The stretch of the target that this binder covers is a mixed surface. Greasy helix and strand side chains sit beside an acidic loop, with a few basic residues between them. The target is a DUF1413 domain-containing protein, and the binder is an antibody Fv. Every structure and every outcome described here was computed; none was measured in an assay.

Target sequence: MFEELRAIIAQKVNELEVGSRFNIRDLLGEDWPDGQGAARQLGRDFRANLRDFPEVEDEGKDGENLRWYRRT

Starting design, heavy then light chain: VH: EVKLVESGGGLVKPGGSLKLSCAASGFTFSFYAMSWVRQTADKRLEWVASIRWTGTAFYSGSVKGRFTISRDIARNILYLQMSSLRSEDTAMYYCARFQGFPSGLNHWGQGTLVTVSS VL: DVVVTQTPLSLPVSLGDQASISCRSSEVVDQYNGQYDLEWYLQKPGQSPKLLIYKASNRHPGVPDRFSGSGSGTDFTLKISRVEAEDLGVYYCFDRRKGSRKFGGGTKLEIK

In silico complex, binder last:
């Protein structure tokens, strides 16, 4: 799943304005996986591979348990 | 510049078939979900069908089983194959690109007119 | 099936008036983390629809700050604080739920 979406994620991150905050569900929109397990795994895989996205900073989870990132 | 151009509309008799095309340019076509939305003469908008980057398609109940959304990634073309056409399918058909952030149908074509009449 | 009802169907205004358009879905609109999958579109005469508001309350880039969206659950509102001539046209809300999606019936904003 994540490897199939890697190029898509990179393109969508590149389109964000510098300084914007985002979460992976909103970034993918219609392409966000339907199953909870697949969705959680995609979120984990993106976070585990942040070294491949030098323009992204992890900002941690909010009070709604949603993980945020920043385009730098 | 994102550009979407629909074609293939025309006059067809009830029970007939028609295939619409949407030529896309200015973006990586395979990375975006795409939709068909139609507008009837009374200006009502109806979502018709969508296709995700995976090629997974989904349809409104009014067209399911009669219409097929598909795409040619190599040529950057979105299609709508319509069959068993009815008078209530008469509408301007738009193709639109979905974007997740900002969320929505953020680019639309000019539309192509389909008229179903005896 | 979901039914999406917009009111009013026609909204005559004078330039500079505030306008308010209601959108009600027959079922709670899909949401994630308090963000509803409900959009507002404007179709000006002779044009295709354009995205105006996304996630119920966020303006699409380039949309003037006189436009605001609000609401939750089943009831949503679009407000225009000071109507200008360029705002005339038909406004549609869109309940963009998974599997089934419905536009509201439209609200024509016109000069009285």
């Amino acid at each position: 799943m994540f490897e199939e979406l890697r190029a898509i994620i990179a393109q969508k991150v590149n389109e964000l304005e510098v300084g914007s905050r985002f979460n992976i569900r909103d970034l993918l929109g219609e392409d966000w996986p339907d199953g909870q397990g697949a969705a959680r795994q995609l979120g984990r895989d993106f976070r585990a591979n942040l070294r491949d996205f030098p323009e992204v900073e992890d900002e941690g989870k909010d009070g709604e348990n949603l993980r945020w990132y920043r385009r730098t | 510049e994102v550009k979407l151009v629909e074609s293939g509309g025309g006059l067809v008799k009830p029970g007939g078939s028609l295939k619409l095309s949407c030529a896309a340019s200015g973006f990586t076509f395979s990375f975006y979900a795409m939709s068909w939305v139609r507008q009837t003469a009374d200006k009502r908008l109806e979502w018709v069908a969508s296709i995700r980057w995976t090629g997974t398609a989904f349809y409104s109940g009014s067209v399911k089983g009669r219409f097929t959304i598909s795409r040619d990634i190599a040529r950057n073309i979105l299609y709508l194959q319509m069959s068993s056409l009815r008078s209530e399918d008469t509408a301007m058909y738009y193709c639109a690109r979905f974007q997740g952030f900002p969320s929505g149908l953020n680019h639309w074509g000019q539309g192509t007119l389909v008229t179903v009449s005896s | 099936d979901v039914v999406v009802t917009q009111t009013p169907l026609s909204l005559p205004v004078s330039l500079g008036d505030q306008a308010s358009i209601s959108c009600r879905s027959s079922e709670v609109v899909d949401q994630y983390n308090g963000q509803y999958d409900l959009e507002w579109y404007l179709q000006k005469p002779g044009q295709s629809p354009k995205l105006l508001i996304y996630k119920a309350s966020n303006r699409h880039p380039g949309v003037p700050d006189r436009f605001s969206g609000s609401g939750s659950g089943t009831d949503f509102t679009l407000k225009i604080s000071r109507v200008e001539a360029e705002d005339l046209g038909v406004y549609y809300c869109f309940d963009r739920r998974k599997g089934s999606r419905k536009f509201g019936g439209g609200t024509k904003l016109e000069i009285k």

Binder residues carry the prefix H: or L: and are numbered sequentially along each chain; residues without a prefix belong to the target. In the starting model, H:Phe31 and H:Trp53 lay against the first helix, around Leu5 and Ile8. H:Phe101 reached Leu16 and Asp26. H:Arg52, L:Arg96, L:Lys98 and L:Arg101 faced the acidic loop, where Glu30 and Asp34 offered negative charge. This start was the first working design.

## Trial 1: H:Phe31Met/L:Lys98Arg

H:Phe31, in CDR-H1, packed on Ala7, Ile8 and Gln11. L:Lys98, in CDR-L3, formed a salt bridge with Asp34. The edits swapped an aromatic ring for a flexible chain and one positive charge for another.

With H:Phe31Met/L:Lys98Arg present, the binder's hold on the target was predicted to loosen, so the working design stayed as it was. The modelled pose was too uncertain to show new contacts, and the cause stayed open.

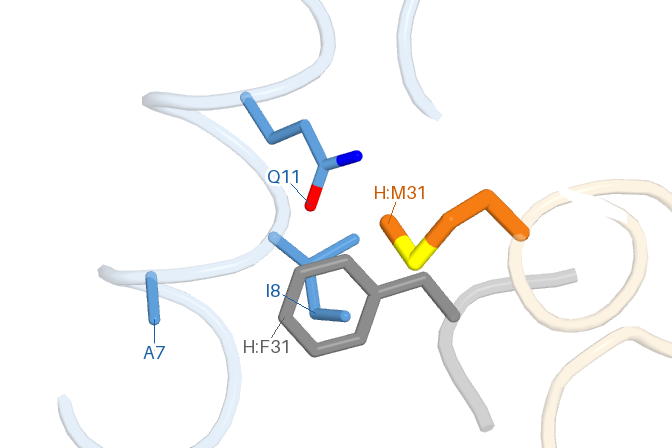
Close-up of H:Phe31Met, with the old side chain in gray, the new one in orange and target residues Ala7, Ile8 and Gln11 in blue. Each close-up shows one of several predicted models, with close polar atoms joined by dashes; only those that persist from model to model count as bonds in the text.

## Trial 2: H:Trp53Asn/H:Phe101Gly/L:Lys98Leu

H:Trp53, in CDR-H2, packed on Glu4, Leu5, Ile8 and Asp31, and its backbone hydrogen-bonded to Asp31. H:Phe101, in CDR-H3, covered Leu16 and Asp26. L:Lys98 paired with Asp34.

The flag on H:Trp53Asn/H:Phe101Gly/L:Lys98Leu was a predicted loss of affinity, and the working design was kept. Again no pose could be trusted. The edits removed two large aromatic groups and a charge, which may have stripped away too much contact, but the trial could not separate them.

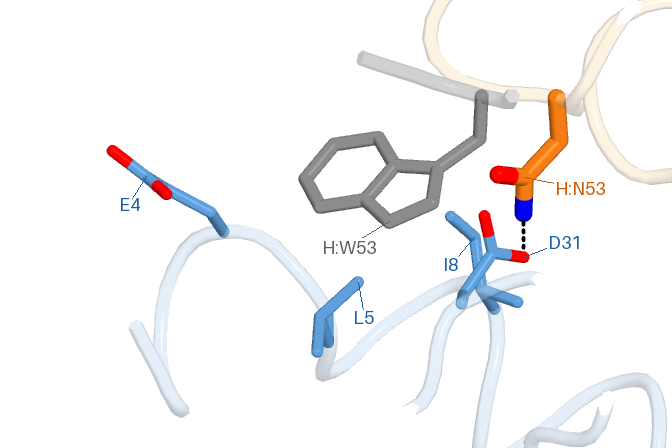
Close-up of H:Trp53Asn with target residues Glu4, Leu5, Ile8 and Asp31.

## Trial 3: H:Tyr32His/L:Tyr32His

Two tyrosines with the same number were edited. H:Tyr32, in CDR-H1, hydrogen-bonded to Glu15; L:Tyr32, in CDR-L1, packed on Arg25 and Leu66.

What was modelled here, H:Tyr32His/L:Tyr32His, appeared to impair binding to the target, and the working design did not change. Without a dependable pose, the contacts could not say which histidine mattered.

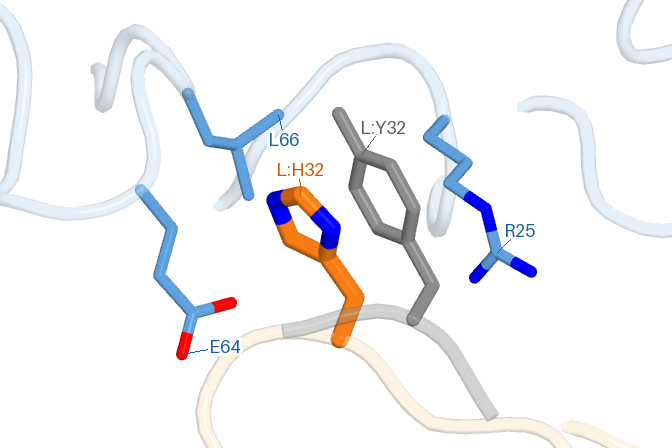
Close-up of L:Tyr32His with target residues Arg25, Glu64 and Leu66.

## Trial 4: H:Thr28Tyr/H:Phe31Tyr/H:Phe101Ile

H:Thr28, in CDR-H1, had no steady contact with the target. H:Phe31 packed on Ala7, Ile8 and Gln11, and H:Phe101 on Leu16 and Asp26.

The model suggested that H:Thr28Tyr/H:Phe31Tyr/H:Phe101Ile left affinity for the target far higher than before, and all three edits entered the working design. H:Tyr28 now packed on Gln11, H:Tyr31 kept its predecessor's three neighbors, and H:Ile101 added Leu27. The wider contact may have helped, though the credit belongs to the group.

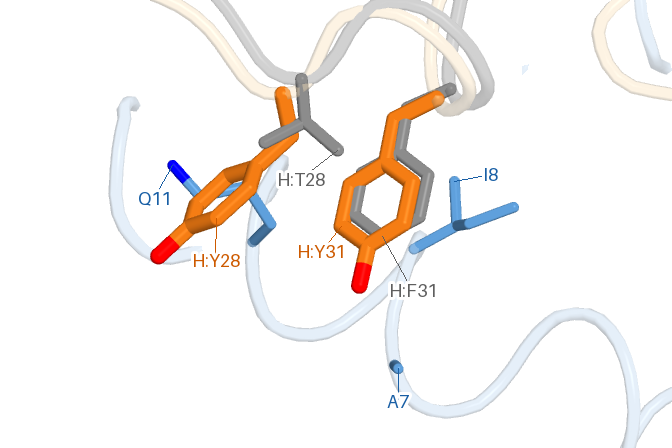
Close-up of H:Phe31Tyr and H:Thr28Tyr with target residues Ala7, Ile8 and Gln11.

## Trial 5: H:Trp53Tyr

H:Trp53 still packed on Glu4, Leu5, Ile8 and Asp31, with its backbone bonded to Asp31. This edit traded it for a smaller aromatic residue with a hydroxyl.

The target bound by the H:Trp53Tyr variant was predicted to associate more readily than with the working design, so the edit was carried forward. H:Tyr53 gave up the packing on Glu4 but kept the rest. Nearby, the H:Arg52 side chain gained a hydrogen bond to the backbone of Trp32, which may be where the benefit lay.

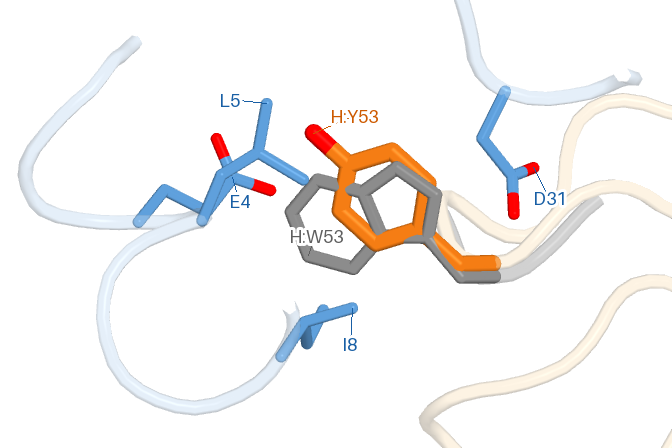
Close-up of H:Trp53Tyr with target residues Glu4, Leu5, Ile8 and Asp31.

## Trial 6: L:Lys55His

L:Lys55, in CDR-L2, held a salt bridge with Asp26.

Provided L:Lys55His was present, the binder's hold on the target was predicted to loosen greatly, and the working design kept its lysine. L:His55 made only a glancing contact with Asp26. L:Asp37 picked up a salt bridge with Arg25, while H:Arg52 lost its bond to the backbone of Trp32. Histidine is usually less positively charged than lysine, which probably made it a poorer partner for an acid.

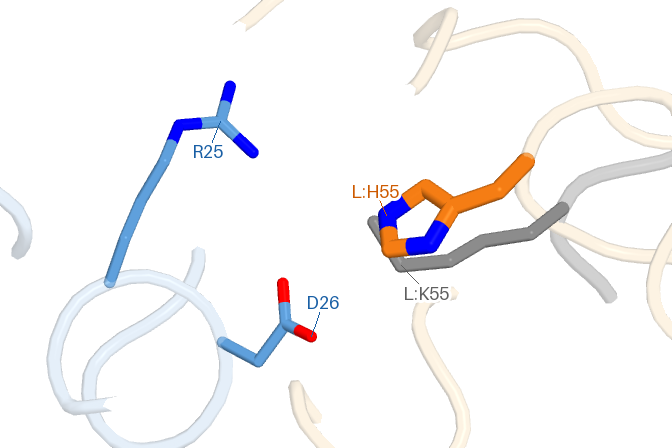
Close-up of L:Lys55His with target residues Arg25 and Asp26.

## Trial 7: H:Tyr31Phe/H:Ile101Phe

H:Tyr31 packed on Ala7, Ile8 and Gln11, and its backbone hydrogen-bonded to Lys12. H:Ile101 now sat against Leu16, Phe22, Asp26 and Leu27. Both edits brought back the starting residues.

The flag on H:Tyr31Phe/H:Ile101Phe was a large predicted loss of affinity, so neither was kept. H:Phe31 held its packing but lost the backbone bond. H:Phe101 actually gained contact with Arg21 and a backbone-to-backbone bond with Asp26. The contacts therefore do not account for so large a drop.

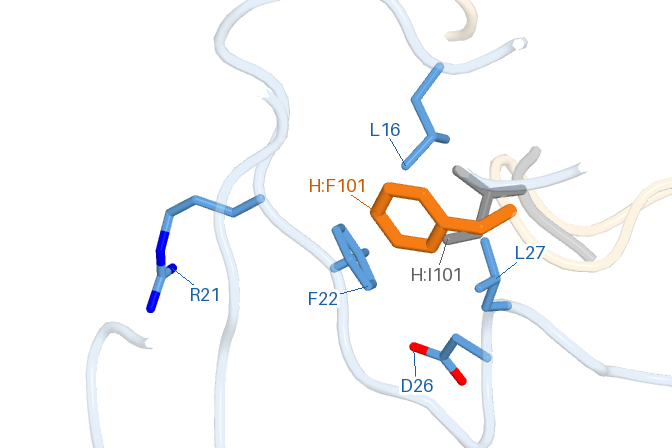
Close-up of H:Ile101Phe with target residues Leu16, Arg21, Phe22, Asp26 and Leu27.

## Trial 8: H:Phe58Tyr/L:Arg96Lys

H:Phe58, in CDR-H2, had no steady contact with the target. L:Arg96, in CDR-L3, formed a salt bridge with Glu30.

What was modelled, H:Phe58Tyr/L:Arg96Lys, appeared to enhance binding to the target, and both edits joined the working design. H:Tyr58 formed a hydrogen bond with Asp34, while L:Lys96 hardly met Glu30 and H:Phe98 lost its packing on Gly29. The tyrosine's added hydroxyl is the likelier source of the gain, but the pair was not split.

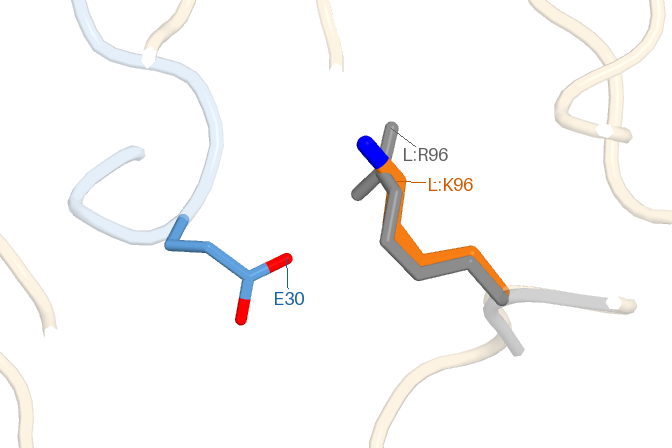
Close-up of L:Arg96Lys with target residue Glu30.

## Trial 9: H:Tyr32His

In the working design, H:Tyr32 packed on Lys12 and hydrogen-bonded to Glu15. Here its change to histidine was tried alone.

The model suggested that H:Tyr32His left affinity for the target lower than before, and the tyrosine stayed. H:His32 made only slight contact with Lys12 and Glu15. Its smaller side chain, lacking the hydroxyl, probably filled the place less well.

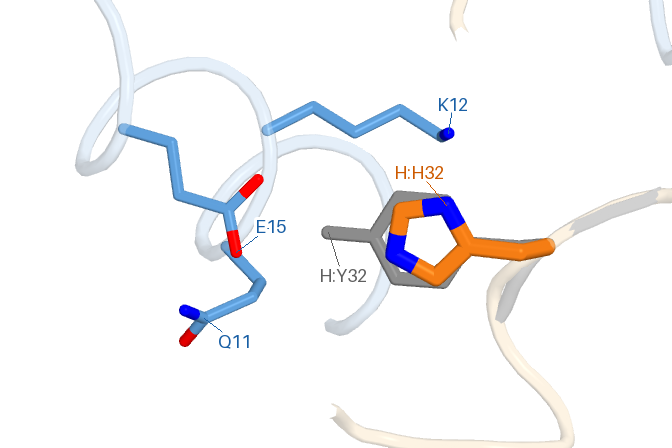
Close-up of H:Tyr32His with target residues Gln11, Lys12 and Glu15.

## Trial 10: H:Tyr28Ser/H:Tyr53Leu/L:Asn33Asp

H:Tyr28 packed on Gln11. H:Tyr53 packed on Leu5, Ile8 and Asp31, with a hydrogen bond to Glu4 and a backbone bond to Asp31. L:Asn33, in CDR-L1, packed on Leu66.

The target bound by the H:Tyr28Ser/H:Tyr53Leu/L:Asn33Asp variant was predicted to associate less readily than with the working design, which stood. H:Ser28 had no steady contact, H:Leu53 lost Glu4 and Leu5, and L:Asp33 kept Leu66. H:Tyr31, H:Tyr32 and H:Arg52 each lost a contact too. Smaller or less polar side chains may have cost hold on the helix, but no single edit can be blamed.

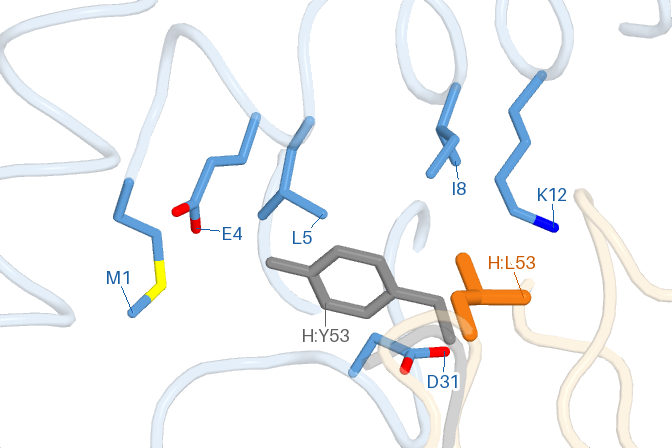
Close-up of H:Tyr53Leu with target residues Met1, Glu4, Leu5, Ile8, Lys12 and Asp31.

## Trial 11: H:Tyr53Ile

This edit tested H:Tyr53 alone, replacing its polar ring with a compact greasy side chain. The contacts at stake were those with Glu4, Leu5, Ile8 and Asp31.

With H:Tyr53Ile present, the binder's hold on the target was predicted to stay about the same, and the working design kept tyrosine. H:Ile53 still packed on Ile8 and Asp31 and kept the backbone bond, but lost Glu4 and Leu5. H:Tyr32 also left Lys12, and H:Arg52 no longer packed on Asp31. The contacts do not show why these losses cost so little.

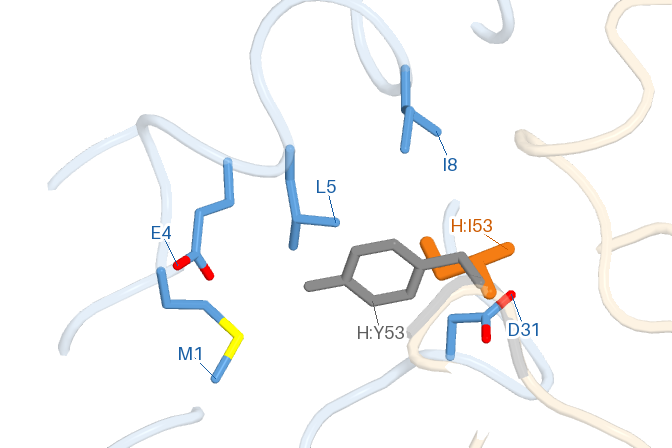
Close-up of H:Tyr53Ile with target residues Met1, Glu4, Leu5, Ile8 and Asp31.

## Trial 12: H:Tyr32Arg/H:Gly100Asn

H:Tyr32 touched Lys12 and Glu15 as before. H:Gly100, in CDR-H3, only brushed Asp26, Leu27 and Gly29.

The flag on H:Tyr32Arg/H:Gly100Asn was a large predicted loss of affinity, and neither edit was kept. H:Arg32 formed a salt bridge with Glu15 but sat near the like charge of Lys12. H:Asn100 bonded to the backbone of Leu27 and Leu28 and packed on Leu27 and Gly29. Repulsion from Lys12 may have contributed; the added contacts do not explain the fall.

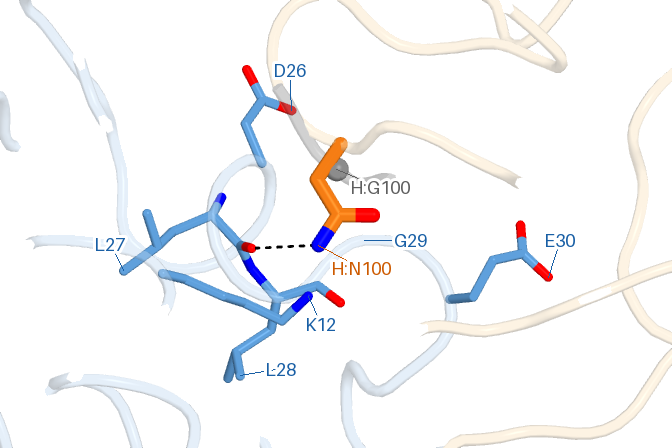
Close-up of H:Gly100Asn with target residues Lys12, Asp26, Leu27, Leu28, Gly29 and Glu30.

## Trial 13: H:Tyr31Phe/H:Tyr53Phe/L:Arg101Tyr

Two heavy-chain tyrosines lost their hydroxyls: H:Tyr31, over Ala7, Ile8 and Gln11, and H:Tyr53, bonded to Glu4. L:Arg101, in CDR-L3, gave up its charge, which had paired with Glu30.

What was modelled, H:Tyr31Phe/H:Tyr53Phe/L:Arg101Tyr, appeared to impair binding to the target, so the working design remained. H:Phe31 kept every contact, H:Phe53 lost only the bond to Glu4, and L:Tyr101 met Glu30 through packing and a hydrogen bond. L:Lys98 gained contacts with Glu30 and Trp32, while H:Tyr32 and H:Arg52 lost some. Loss of a charge opposite Glu30 may have mattered, but the edits were not separated.

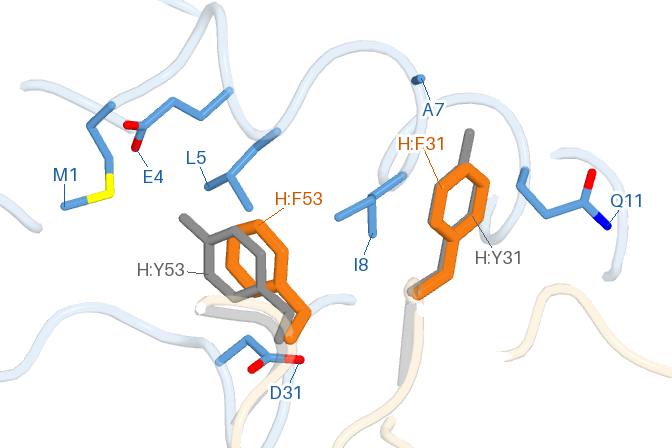
Close-up of H:Tyr31Phe and H:Tyr53Phe with target residues Met1, Glu4, Leu5, Ala7, Ile8, Gln11 and Asp31.

## Trial 14: L:Tyr32Lys

L:Tyr32 packed on Arg25 and Leu66. The edit put a positive charge in its place.

The model suggested that L:Tyr32Lys left affinity for the target about where it was, and the working design kept tyrosine. L:Lys32 only grazed Arg25, as might be expected of two positive charges. L:Asn33 moved from Leu66 to Glu64, and L:Lys55 lost its salt bridge with Asp26. Why the hold survived is not clear from the contacts.

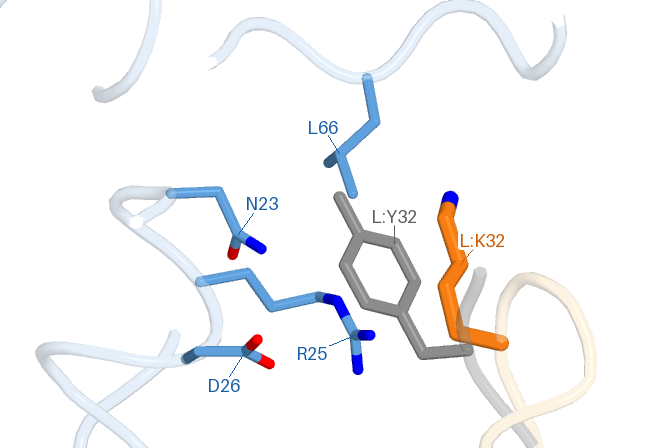
Close-up of L:Tyr32Lys with target residues Asn23, Arg25, Asp26 and Leu66.

## Trial 15: H:Tyr28Leu/H:Ile101Met/L:Tyr32Pro

H:Tyr28 packed on Gln11, H:Ile101 on Leu16, Phe22, Asp26 and Leu27, and L:Tyr32 on Arg25 and Leu66.

The target bound by the H:Tyr28Leu/H:Ile101Met/L:Tyr32Pro variant was predicted to associate far less readily than with the working design, which was unchanged. H:Leu28 kept Gln11, H:Met101 lost Leu16, and L:Pro32 barely reached Arg25. L:Asn33 also left Leu66. Thinner greasy contact may be part of the reason, with the share of each edit unknown.

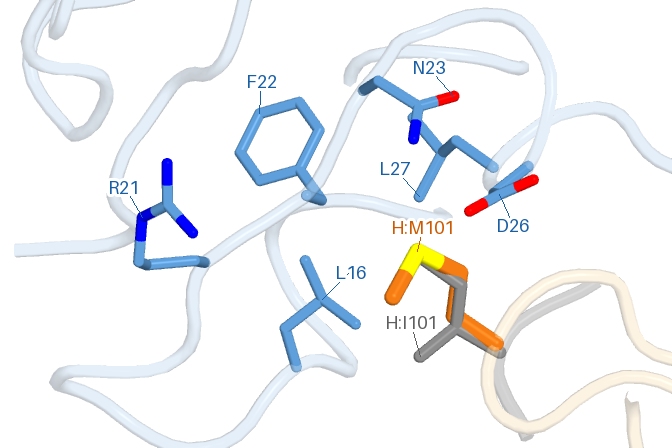
Close-up of H:Ile101Met with target residues Leu16, Arg21, Phe22, Asn23, Asp26 and Leu27.

## The best design

The best design overall was the one reached in trial 8. It carried H:Thr28Tyr, H:Phe31Tyr, H:Trp53Tyr, H:Phe58Tyr, H:Phe101Ile and L:Arg96Lys, and was predicted to bind far better than the start.

Best design, heavy then light chain: VH: EVKLVESGGGLVKPGGSLKLSCAASGFYFSYYAMSWVRQTADKRLEWVASIRYTGTAYYSGSVKGRFTISRDIARNILYLQMSSLRSEDTAMYYCARFQGIPSGLNHWGQGTLVTVSS VL: DVVVTQTPLSLPVSLGDQASISCRSSEVVDQYNGQYDLEWYLQKPGQSPKLLIYKASNRHPGVPDRFSGSGSGTDFTLKISRVEAEDLGVYYCFDKRKGSRKFGGGTKLEIK

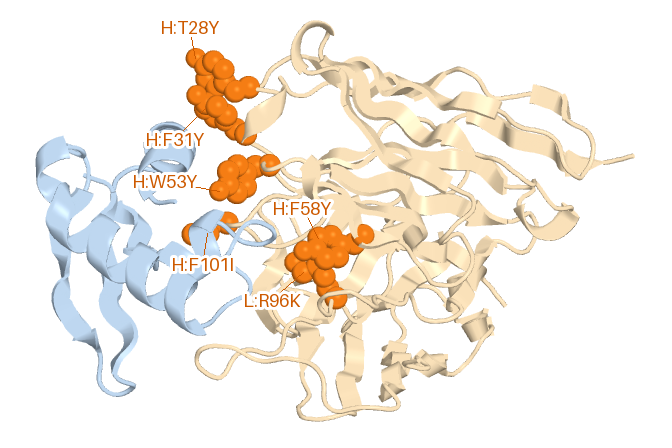
The whole final complex, with the target in pale blue, the binder in pale orange and the side chains that differ from the start as orange spheres.

## What this target wants from a binder

Against the first helix, the predictions favor tyrosines. H:Tyr32 has the clearest support: histidine alone was worse, and arginine, near Lys12, appeared in a far worse pair. Tyrosine at H:28 and H:31 came in with a strong group, and the replacements tried later fared worse only in combinations, so their separate worth is unproven. At H:53, tyrosine beat tryptophan and isoleucine matched it, so a medium-sized side chain seems to suffice; asparagine, leucine and phenylalanine appeared only in losing groups.

At H:101, beside Leu16, Phe22 and Leu27, the predictions favor isoleucine, though every test there was part of a group. The acidic loop favors polar or positive partners: H:Tyr58 and L:Lys98 for Asp34, L:Arg101 for Glu30, and H:Arg52, which was never edited. L:Arg96 could become lysine alongside H:Phe58Tyr without a net cost.

L:Lys55, facing Asp26, is worth keeping, since histidine alone was far worse. Yet its salt bridge also vanished in the L:Tyr32Lys model without a predicted penalty, so that bond may not be the whole story. L:32 tolerated lysine as well as tyrosine. The predictions advise against weakening H:Tyr32 or L:Lys55, and suggest caution about adding positive charge near Lys12 or changing several contact residues at once.